# Substitutions in a minibinder against a Vibrio quinol monooxygenase

Target, quinol monooxygenase from Vibrio (possibly a single domain): MIHLTATFHAQPGKEQELKEVLTRALEPTRNEEGCVRYQLFQDKDNACHFVFQEQFKDQQAFELHGKTEHFALLISQIDNLLECEPKLVFFDEL

Starting minibinder, 89 residues: SNELAELIRLYNAYVSPAVVARFIRDIREAFRRYRAAGFGSPEAREEFEKAIRGLRMYLRFNLIMAKALLEYKLARRRRARALGLSPDQ

The predicted pose of the binder on its target:
């Protein structure tokens, strides 16, 4: 199992556009055979702050996710919406 | 084991030549439109620059992913050694 979070920060005034772009990635990613969990959250106290909670069957499944057209589309659309670089953190499940 | 070689292997596993070719095609198309406007359209220029930034972001994001995964694997190996467990392979 691969467990990670991916954190995105929208530029002020771009949070609605970022929300729309990130949301469009949900169904295509959930349809990947190796995707176990793919959830998007928006911070209640900071509308510019978004977190994906992601789980993939193994490293190969996560690599295939990174090669999908819907992932490439997502990445192409977010560059001018972000305040800073995305942050990825991998976890062990306790 | 060679950590740099492992990083390169991880990075190559994430970067898709087909996706890169798609980005290059989009850059070419955006440039064609910008040139067709005589290089005088701010909108066409922005679309061209956006297409270039898309490829840059794709490559950079895949490097961020490969580095984060390598660092996680290395931390697990160090923790396993400290606890007397077999290093993760």
């Amino acid at each position: 199992m691969i467990h990670l979070t991916a954190t995105f920060h929208a530029q002020p005034g771009k949070e609605q556009e970022l929300k729309e772009v990130l949301t469009r990635a949900l169904e295509p990613t959930r349809n990947e055979e190796g995707c176990v969990r793919y959830q998007l959250f928006q911070d209640k106290d900071n509308a510019c702050h978004f977190v994906f909670q992601e789980q993939f069957k193994d490293q190969q499944a996560f690599e295939l996710h990174g090669k999908t057209e819907h992932f490439a589309l997502l990445i192409s659309q977010i560059d001018n919406l972000l305040e800073c670089e995305p942050k990825l953190v991998f976890f062990d499940e306790l | 084991s060679n950590e740099l070689a492992e990083l390169i292997r991880l990075y190559n596993a994430y970067v898709s030549p087909a996706v890169v070719a798609r980005f290059i095609r989009d850059i070419r198309e955006a440039f064609r439109r910008y040139r067709a406007a005589g290089f005088g359209s701010p909108e066409a220029r922005e679309e061209f620059e956006k297409a270039i930034r898309g490829l840059r972001m794709y490559l950079r994001f895949n490097l961020i992913m490969a580095k984060a995964l390598l660092e996680y694997k290395l931390a697990r190996r160090r923790r396993a050694r400290a606890l007397g467990l077999s290093p993760d392979q």

The site combined a helical stretch of the target with neighbouring strands and loops. Target F8, F62, F71, I75, P86, L88 and F90 formed a hydrophobic surface, bordered by K67 and the acidic E63, E69, D79, E85 and D92. Binder helix 3 lay along this surface, while helices 1 and 2 and the loop between them met the target's helical stretch.

All structures and outcomes here were computed, so statements about binding describe predicted interface quality that no experiment has tested. Each mutant was built on, and compared with, the best design so far, called the reference.

## Mutant 1: F61->Y

F61->Y ranked far higher than the starting design and became the reference. On binder helix 3, the tyrosine sat against target F8, F71, I75, P86 and L88, just as the phenylalanine had. It preserved the aromatic packing and added a hydroxyl with no evident hydrogen-bond partner. Nearby, binder I64 reached target P86, and binder M65 traded target F71 for F90. The helix may have settled differently, but these shifts did not explain so large a gain.

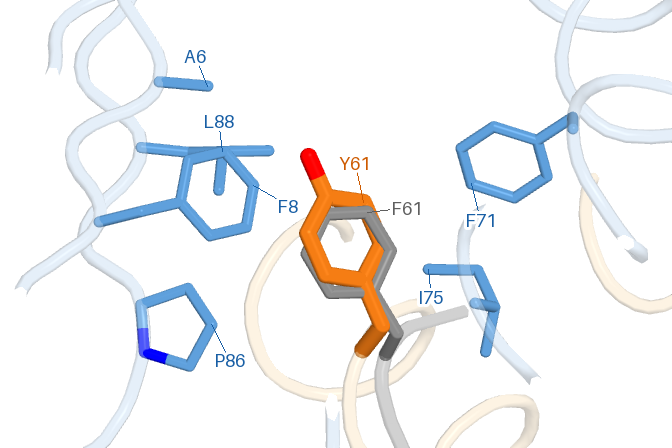
Binder F61->Y among target F8, F71, I75, P86 and L88, with the old side chain gray, the new one orange and target residues blue. Here and below, any dashes link polar atoms that lie close in one sampled model; the text goes by what most predictions agree on, which may be fewer bonds.

## Mutant 2: R22->G/R53->K/Y61->I

R22->G/R53->K/Y61->I was expected to be a much weaker binder and was discarded. Isoleucine at binder position 61 still met target F71, I75 and P86 but fell short of F8 and L88, suggesting that a short, branched side chain underfilled the pocket. Glycine at 22 removed a helix 2 contact with target E69 and may have loosened that helix. Lysine at 53 stayed against target D79. The loss could not be assigned to any one substitution.

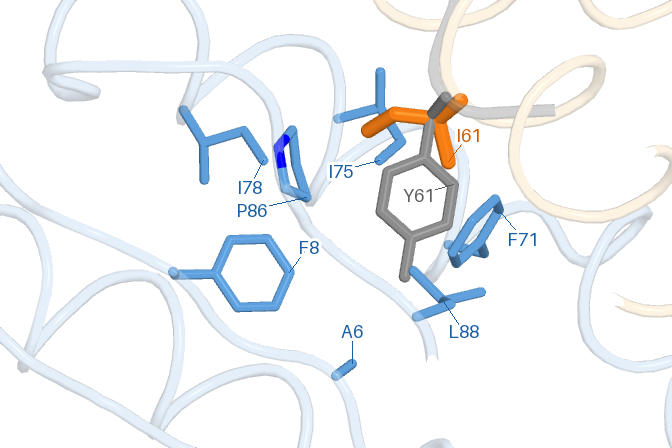
Binder Y61->I with target F8, F71, I75, P86 and L88.

## Mutant 3: Y14->L/E43->R

Y14->L/E43->R ranked about level with the reference, which was retained. On binder helix 1, leucine touched target F62 and E63 as tyrosine had, so the aromatic ring appeared dispensable. Binder position 43, on helix 3, had no lasting contact with the target whichever charge it carried.

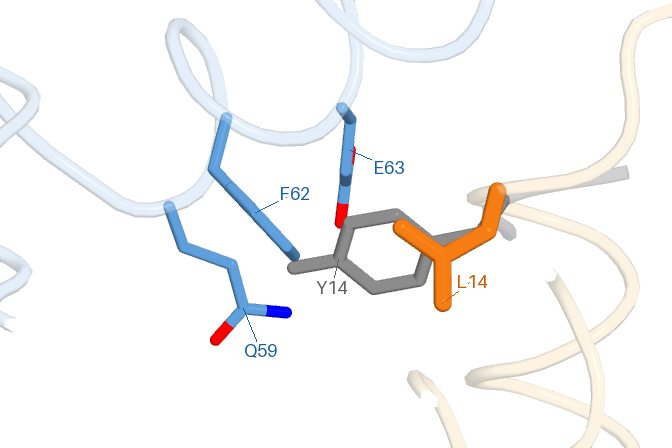
Binder Y14->L beside target Q59, F62 and E63.

## Mutant 4: Y14->L/F23->M/N62->Q

Y14->L/F23->M/N62->Q was expected to be a stronger binder, and all three substitutions were carried forward. Binder N62 had made no stable contact, whereas glutamine, longer by a methylene, hydrogen-bonded from helix 3 to the backbone of target G66. Binder Y58 also bonded to that backbone.

Methionine at binder position 23 only grazed target A72 and S76, where phenylalanine had packed, and leucine at 14 kept the tyrosine's partners. Since Y14->L and the Y58 bond had both appeared in mutant 3 without benefit, the glutamine was a plausible contributor, though its effect was not separated from that of F23->M.

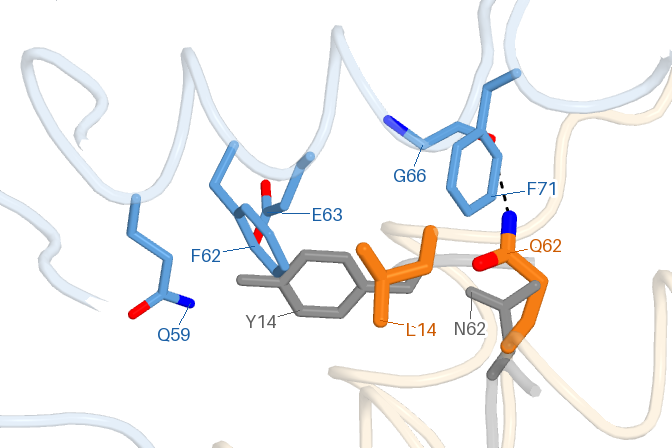
Binder Y14->L/N62->Q with target Q59, F62, E63, G66 and F71.

## Mutant 5: S16->W/L69->V

S16->W/L69->V ranked far lower and was not kept. Tryptophan in the binder loop touched target T68 as well as the serine's partner, K67. Valine on helix 3 touched target F62 and F90, where leucine had met Q59 and F90. Binder A13 and L14 lost packing against target E63 and F62, respectively, and binder Y58 lost its backbone bond. The bulky indole may have displaced the surrounding region, although the shorter valine could also have mattered.

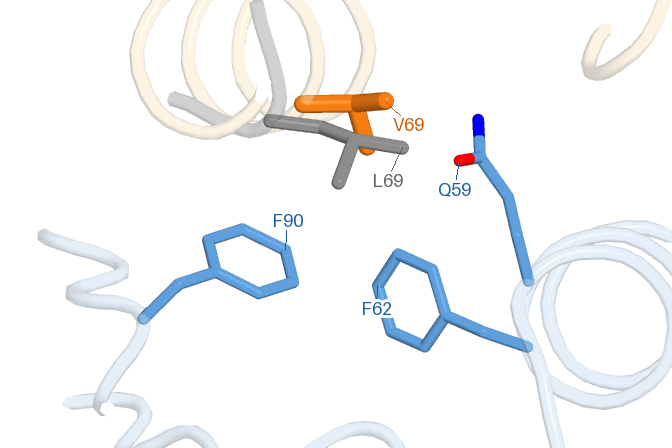
Binder L69->V near target Q59, F62 and F90.

## Mutant 6: S86->P

S86->P left the ranking essentially unchanged, and the reference stood. Neither residue engaged the target from this loop near the binder's C terminus, so proline's restriction of the backbone probably had little bearing on the interface.

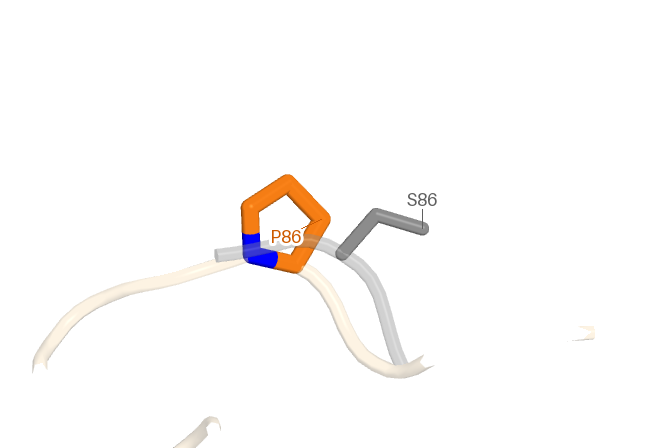
Binder S86->P, with no target residue near enough to be drawn.

## Mutant 7: L14->Y/Y61->F/Q62->N

L14->Y/Y61->F/Q62->N, which restored three starting residues, was expected to be a weaker binder and was set aside. Binder positions 14 and 61 kept their packing partners. Asparagine at 62 lost the hydrogen bond to target G66 and merely brushed G66 and F71. The result was consistent with a role for the glutamine's reach, the hydroxyl at 61, or both.

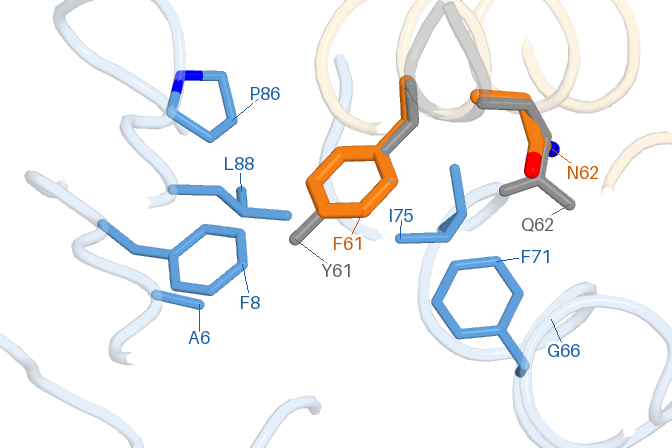
Binder Y61->F/Q62->N with target F8, G66, F71, I75, P86 and L88.

## Mutant 8: R9->E/M65->R

R9->E/M65->R ranked higher and became the new reference. Arginine on binder helix 3 kept the methionine's contacts with target F62, F71 and L88 and added a hydrogen bond to the F62 backbone. Its aliphatic stem can lie against hydrophobic groups while its tip donates to a carbonyl, which may have suited this spot. Binder A13 also gained a backbone hydrogen bond with target K67, and binder Q62 settled against target F71. Position 9 on helix 1 made no steady contact before or after, but an indirect effect of its charge reversal could not be excluded.

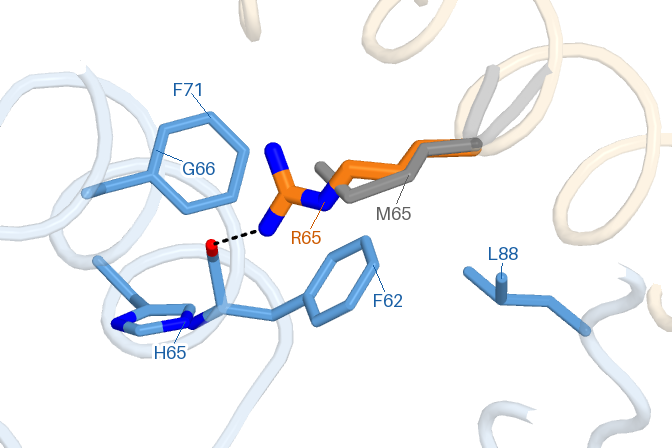
Binder M65->R among target F62, H65, G66, F71 and L88.

## Mutant 9: L69->F

L69->F was expected to bind about as well as the reference and was not adopted. The ring on binder helix 3 retained target Q59, F62 and F90 and extended to I2. However, binder K73 lost its hydrogen bond to target Q59, and binder R53 its packing on target D79, which perhaps offset the extra hydrophobic contact.

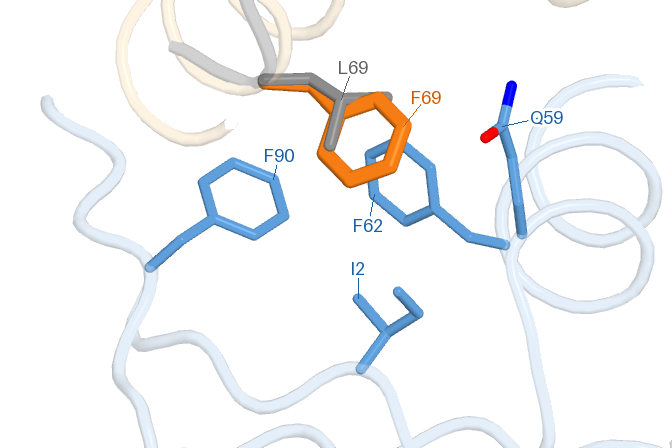
Binder L69->F with target I2, Q59, F62 and F90.

## Mutant 10: L14->F

With L14->F the ranking hardly moved, and leucine stayed. Phenylalanine lay against target F62 and E63, as leucine and tyrosine had. A larger hydrophobic group apparently found nothing more to cover from this part of helix 1.

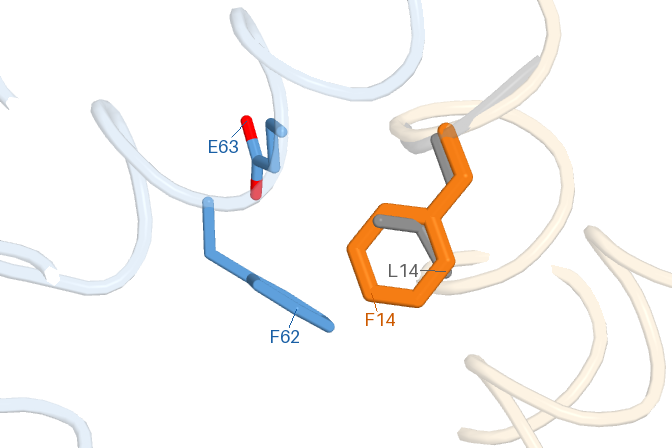
Binder L14->F beside target F62 and E63.

## Mutant 11: L14->V/Y58->D

L14->V/Y58->D ranked far lower and was dropped. Binder Y58, on helix 3, had rested against target F71 and A72 while bonding to the G66 backbone. Aspartate only skimmed target A72 and I75, and placed a charge beside hydrophobic surface, where shedding water is costly. Valine at binder position 14 kept target E63 but lost F62. Given the earlier tolerance at 14, losing the tyrosine seemed the likelier cause.

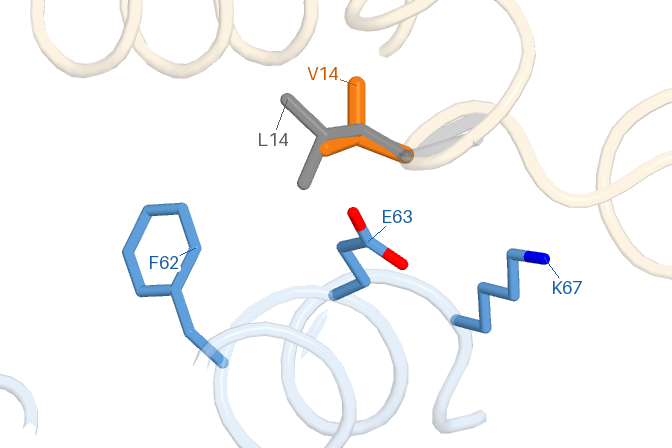
Binder L14->V near target F62, E63 and K67.

## Mutant 12: S16->T

S16->T was expected to be a much weaker binder, so serine was retained. Threonine still touched target K67, but binder A13 came away from target E63, and binder Y58 lost its bond to target G66. Both losses had also occurred in mutant 5. This suggested a tightly fitted loop, where even an added methyl group could disturb neighbouring contacts.

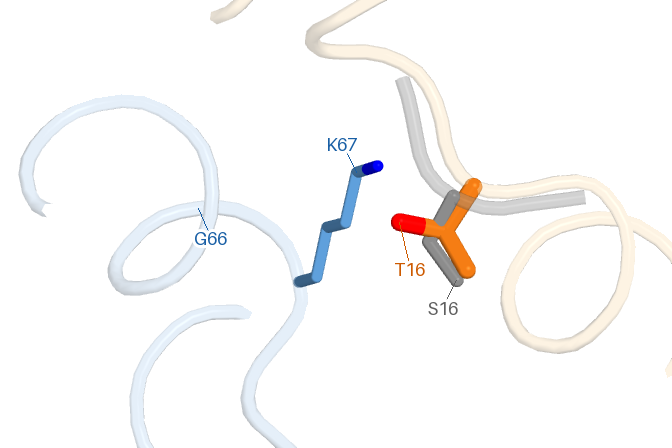
Binder S16->T beside target G66 and K67.

## Mutant 13: Q62->F/R76->E

Q62->F/R76->E ranked far below the reference and was rejected. Phenylalanine at binder position 62 lay against target G66 and F71 but could not supply the glutamine's hydrogen bond. Further along helix 3, glutamate at 76 replaced a salt bridge to target D92 with a like charge close to it, and binder Y72 lost its packing on that aspartate. Either the missing bond or the repulsion could have contributed.

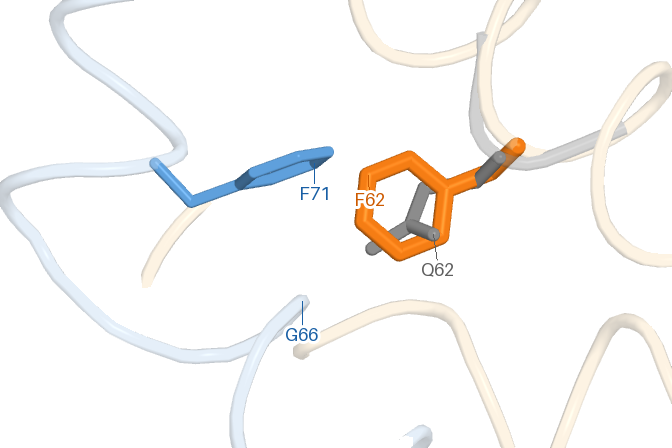
Binder Q62->F with target G66 and F71.

## Mutant 14: L69->Y/R76->N

L69->Y/R76->N ranked on a par with the reference and did not replace it. Tyrosine kept the leucine's partners, reached target I2 and hydrogen-bonded to target Q59, while binder K73 lost its own bond to Q59. Asparagine at 76 gave up the salt bridge and scarcely reached target D92. Either that bridge mattered little or the tyrosine compensated for it.

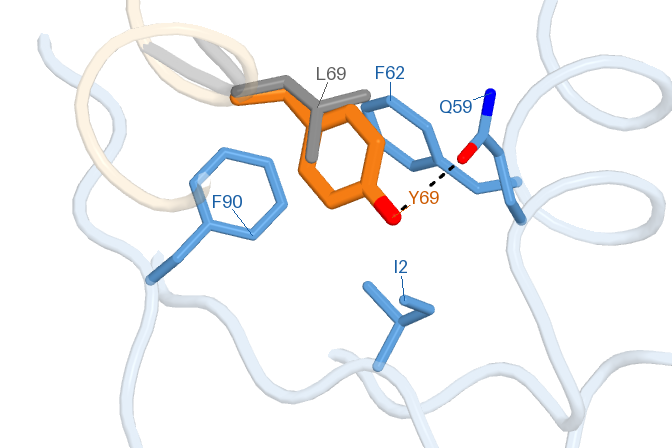
Binder L69->Y with target I2, Q59, F62 and F90.

## Mutant 15: L14->S/V19->I/R76->K

Predicted binding was about the same for L14->S/V19->I/R76->K, which was not carried forward. On binder helix 2, isoleucine packed against target K67, E69 and A72, which valine had only brushed. Serine at 14 lost target F62, lysine at 76 made only glancing contact with target D92, and binder R53 lost its salt bridge to target D79. The fuller packing may have balanced these losses, or all of the effects may have been small.

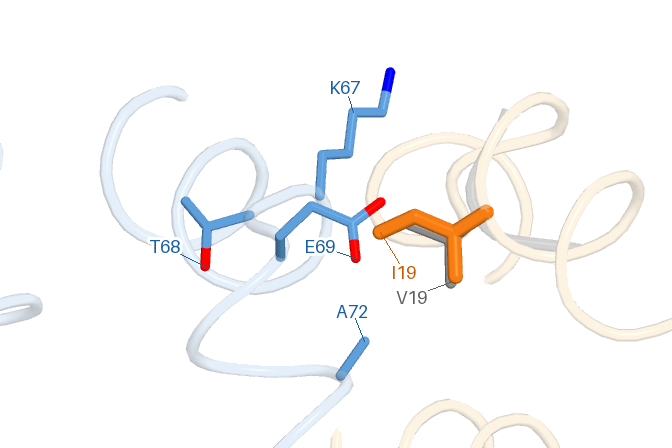
Binder V19->I near target K67, T68, E69 and A72.

## Mutant 16: S16->E/Y61->W

S16->E/Y61->W ranked far lower, leaving the reference in place. Glutamate in the binder loop gained a salt bridge to target K67. Tryptophan at 61 reached target I78 but lost L88, and binder M57 came away from target I75, I78 and P86. The larger ring may have crowded out its neighbour, although replacing binder S16 had already proved costly on its own.

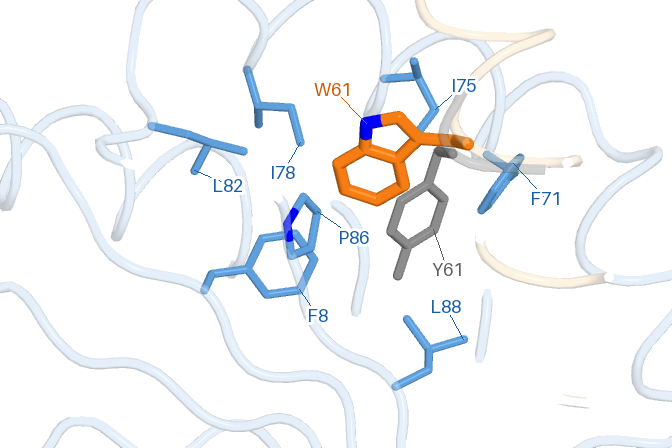
Binder Y61->W among target F8, F71, I75, I78, P86 and L88.

## Mutant 17: S16->Y/Y61->F/I64->S

S16->Y/Y61->F/I64->S was expected to be a far weaker binder and was discarded. Tyrosine at 16 still touched target K67, and phenylalanine at 61 kept the same pocket partners. Serine at 64, on helix 3, lost the isoleucine's packing on target E85 and only grazed P86. These modest contact changes did not account for the size of the drop, but it agreed with the single substitutions that had favored serine at 16 and tyrosine at 61.

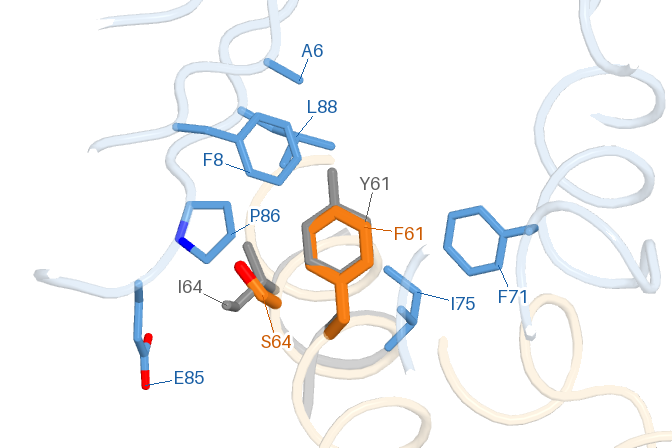
Binder Y61->F/I64->S with target F8, F71, I75, E85, P86 and L88.

## Mutant 18: R22->H/A68->F

R22->H/A68->F ranked lower and was not kept. Histidine, shorter than arginine and mostly neutral, lost the salt bridge from binder helix 2 to target E69. Phenylalanine on helix 3 added target K87 to the alanine's partners, L88 and F90. The missing charge pair, or a ring too bulky for a closely packed position, could have caused the decline.

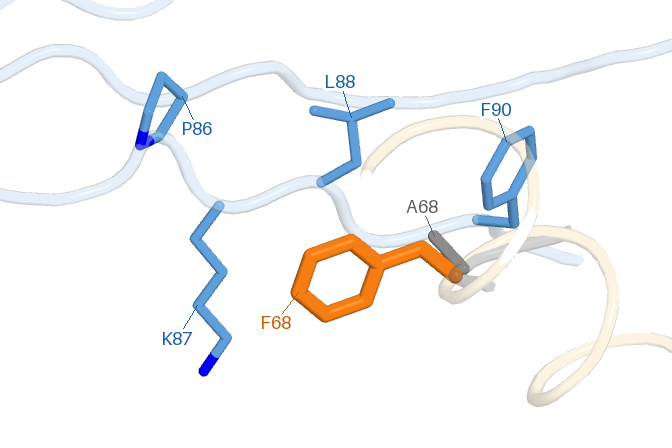
Binder A68->F beside target P86, K87, L88 and F90.

## The final design

Mutant 8 was the best design overall and ranked far higher than the start, with a confidently predicted interface. It carried R9->E/Y14->L/F23->M/F61->Y/N62->Q/M65->R, accumulated through mutants 1, 4 and 8.

Final sequence: SNELAELIELYNALVSPAVVARMIRDIREAFRRYRAAGFGSPEAREEFEKAIRGLRMYLRYQLIRAKALLEYKLARRRRARALGLSPDQ

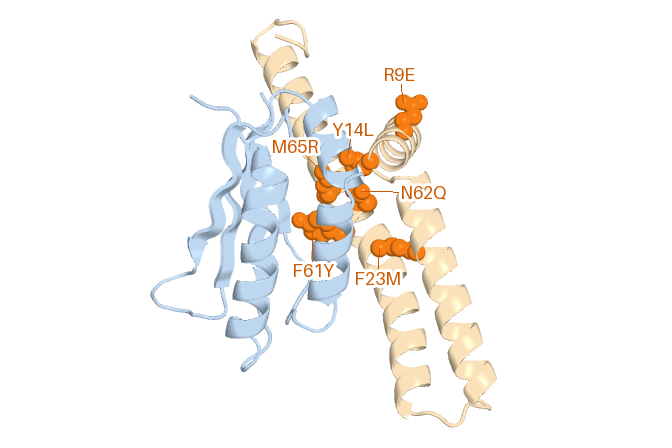
The final complex, with the target pale blue, the binder pale orange and side chains that differ from the start as orange spheres.

## What the predictions favored

The predictions favored a binder whose helix 3 covered the target's hydrophobic surface with side chains that also carried polar tips. Tyrosine at binder position 61, against target F8, F71, I75, P86 and L88, had the clearest support. Binder Y58, Q62 and R65 combined packing with hydrogen bonds to the target backbone at G66 or F62, though their evidence came from combined substitutions. In the loop, a small serine at 16 was preferred beside target K67.

Binder M57, I64, A68 and Y72 supplied further packing, and binder R22, R53, R60 and R76 paired with target E69, D79, E85 and D92, respectively, but none of these was tested alone. Binder position 14 accepted varied side chains, and 69 accepted leucine or an aromatic ring.

The predictions argued most directly against enlarging binder S16 or removing the hydroxyl of Y61. With less certainty, they also disfavored isoleucine or tryptophan at 61, aspartate at 58, loss of the hydrogen bond from 62 or the salt bridge from 22, and an acidic side chain facing target D92.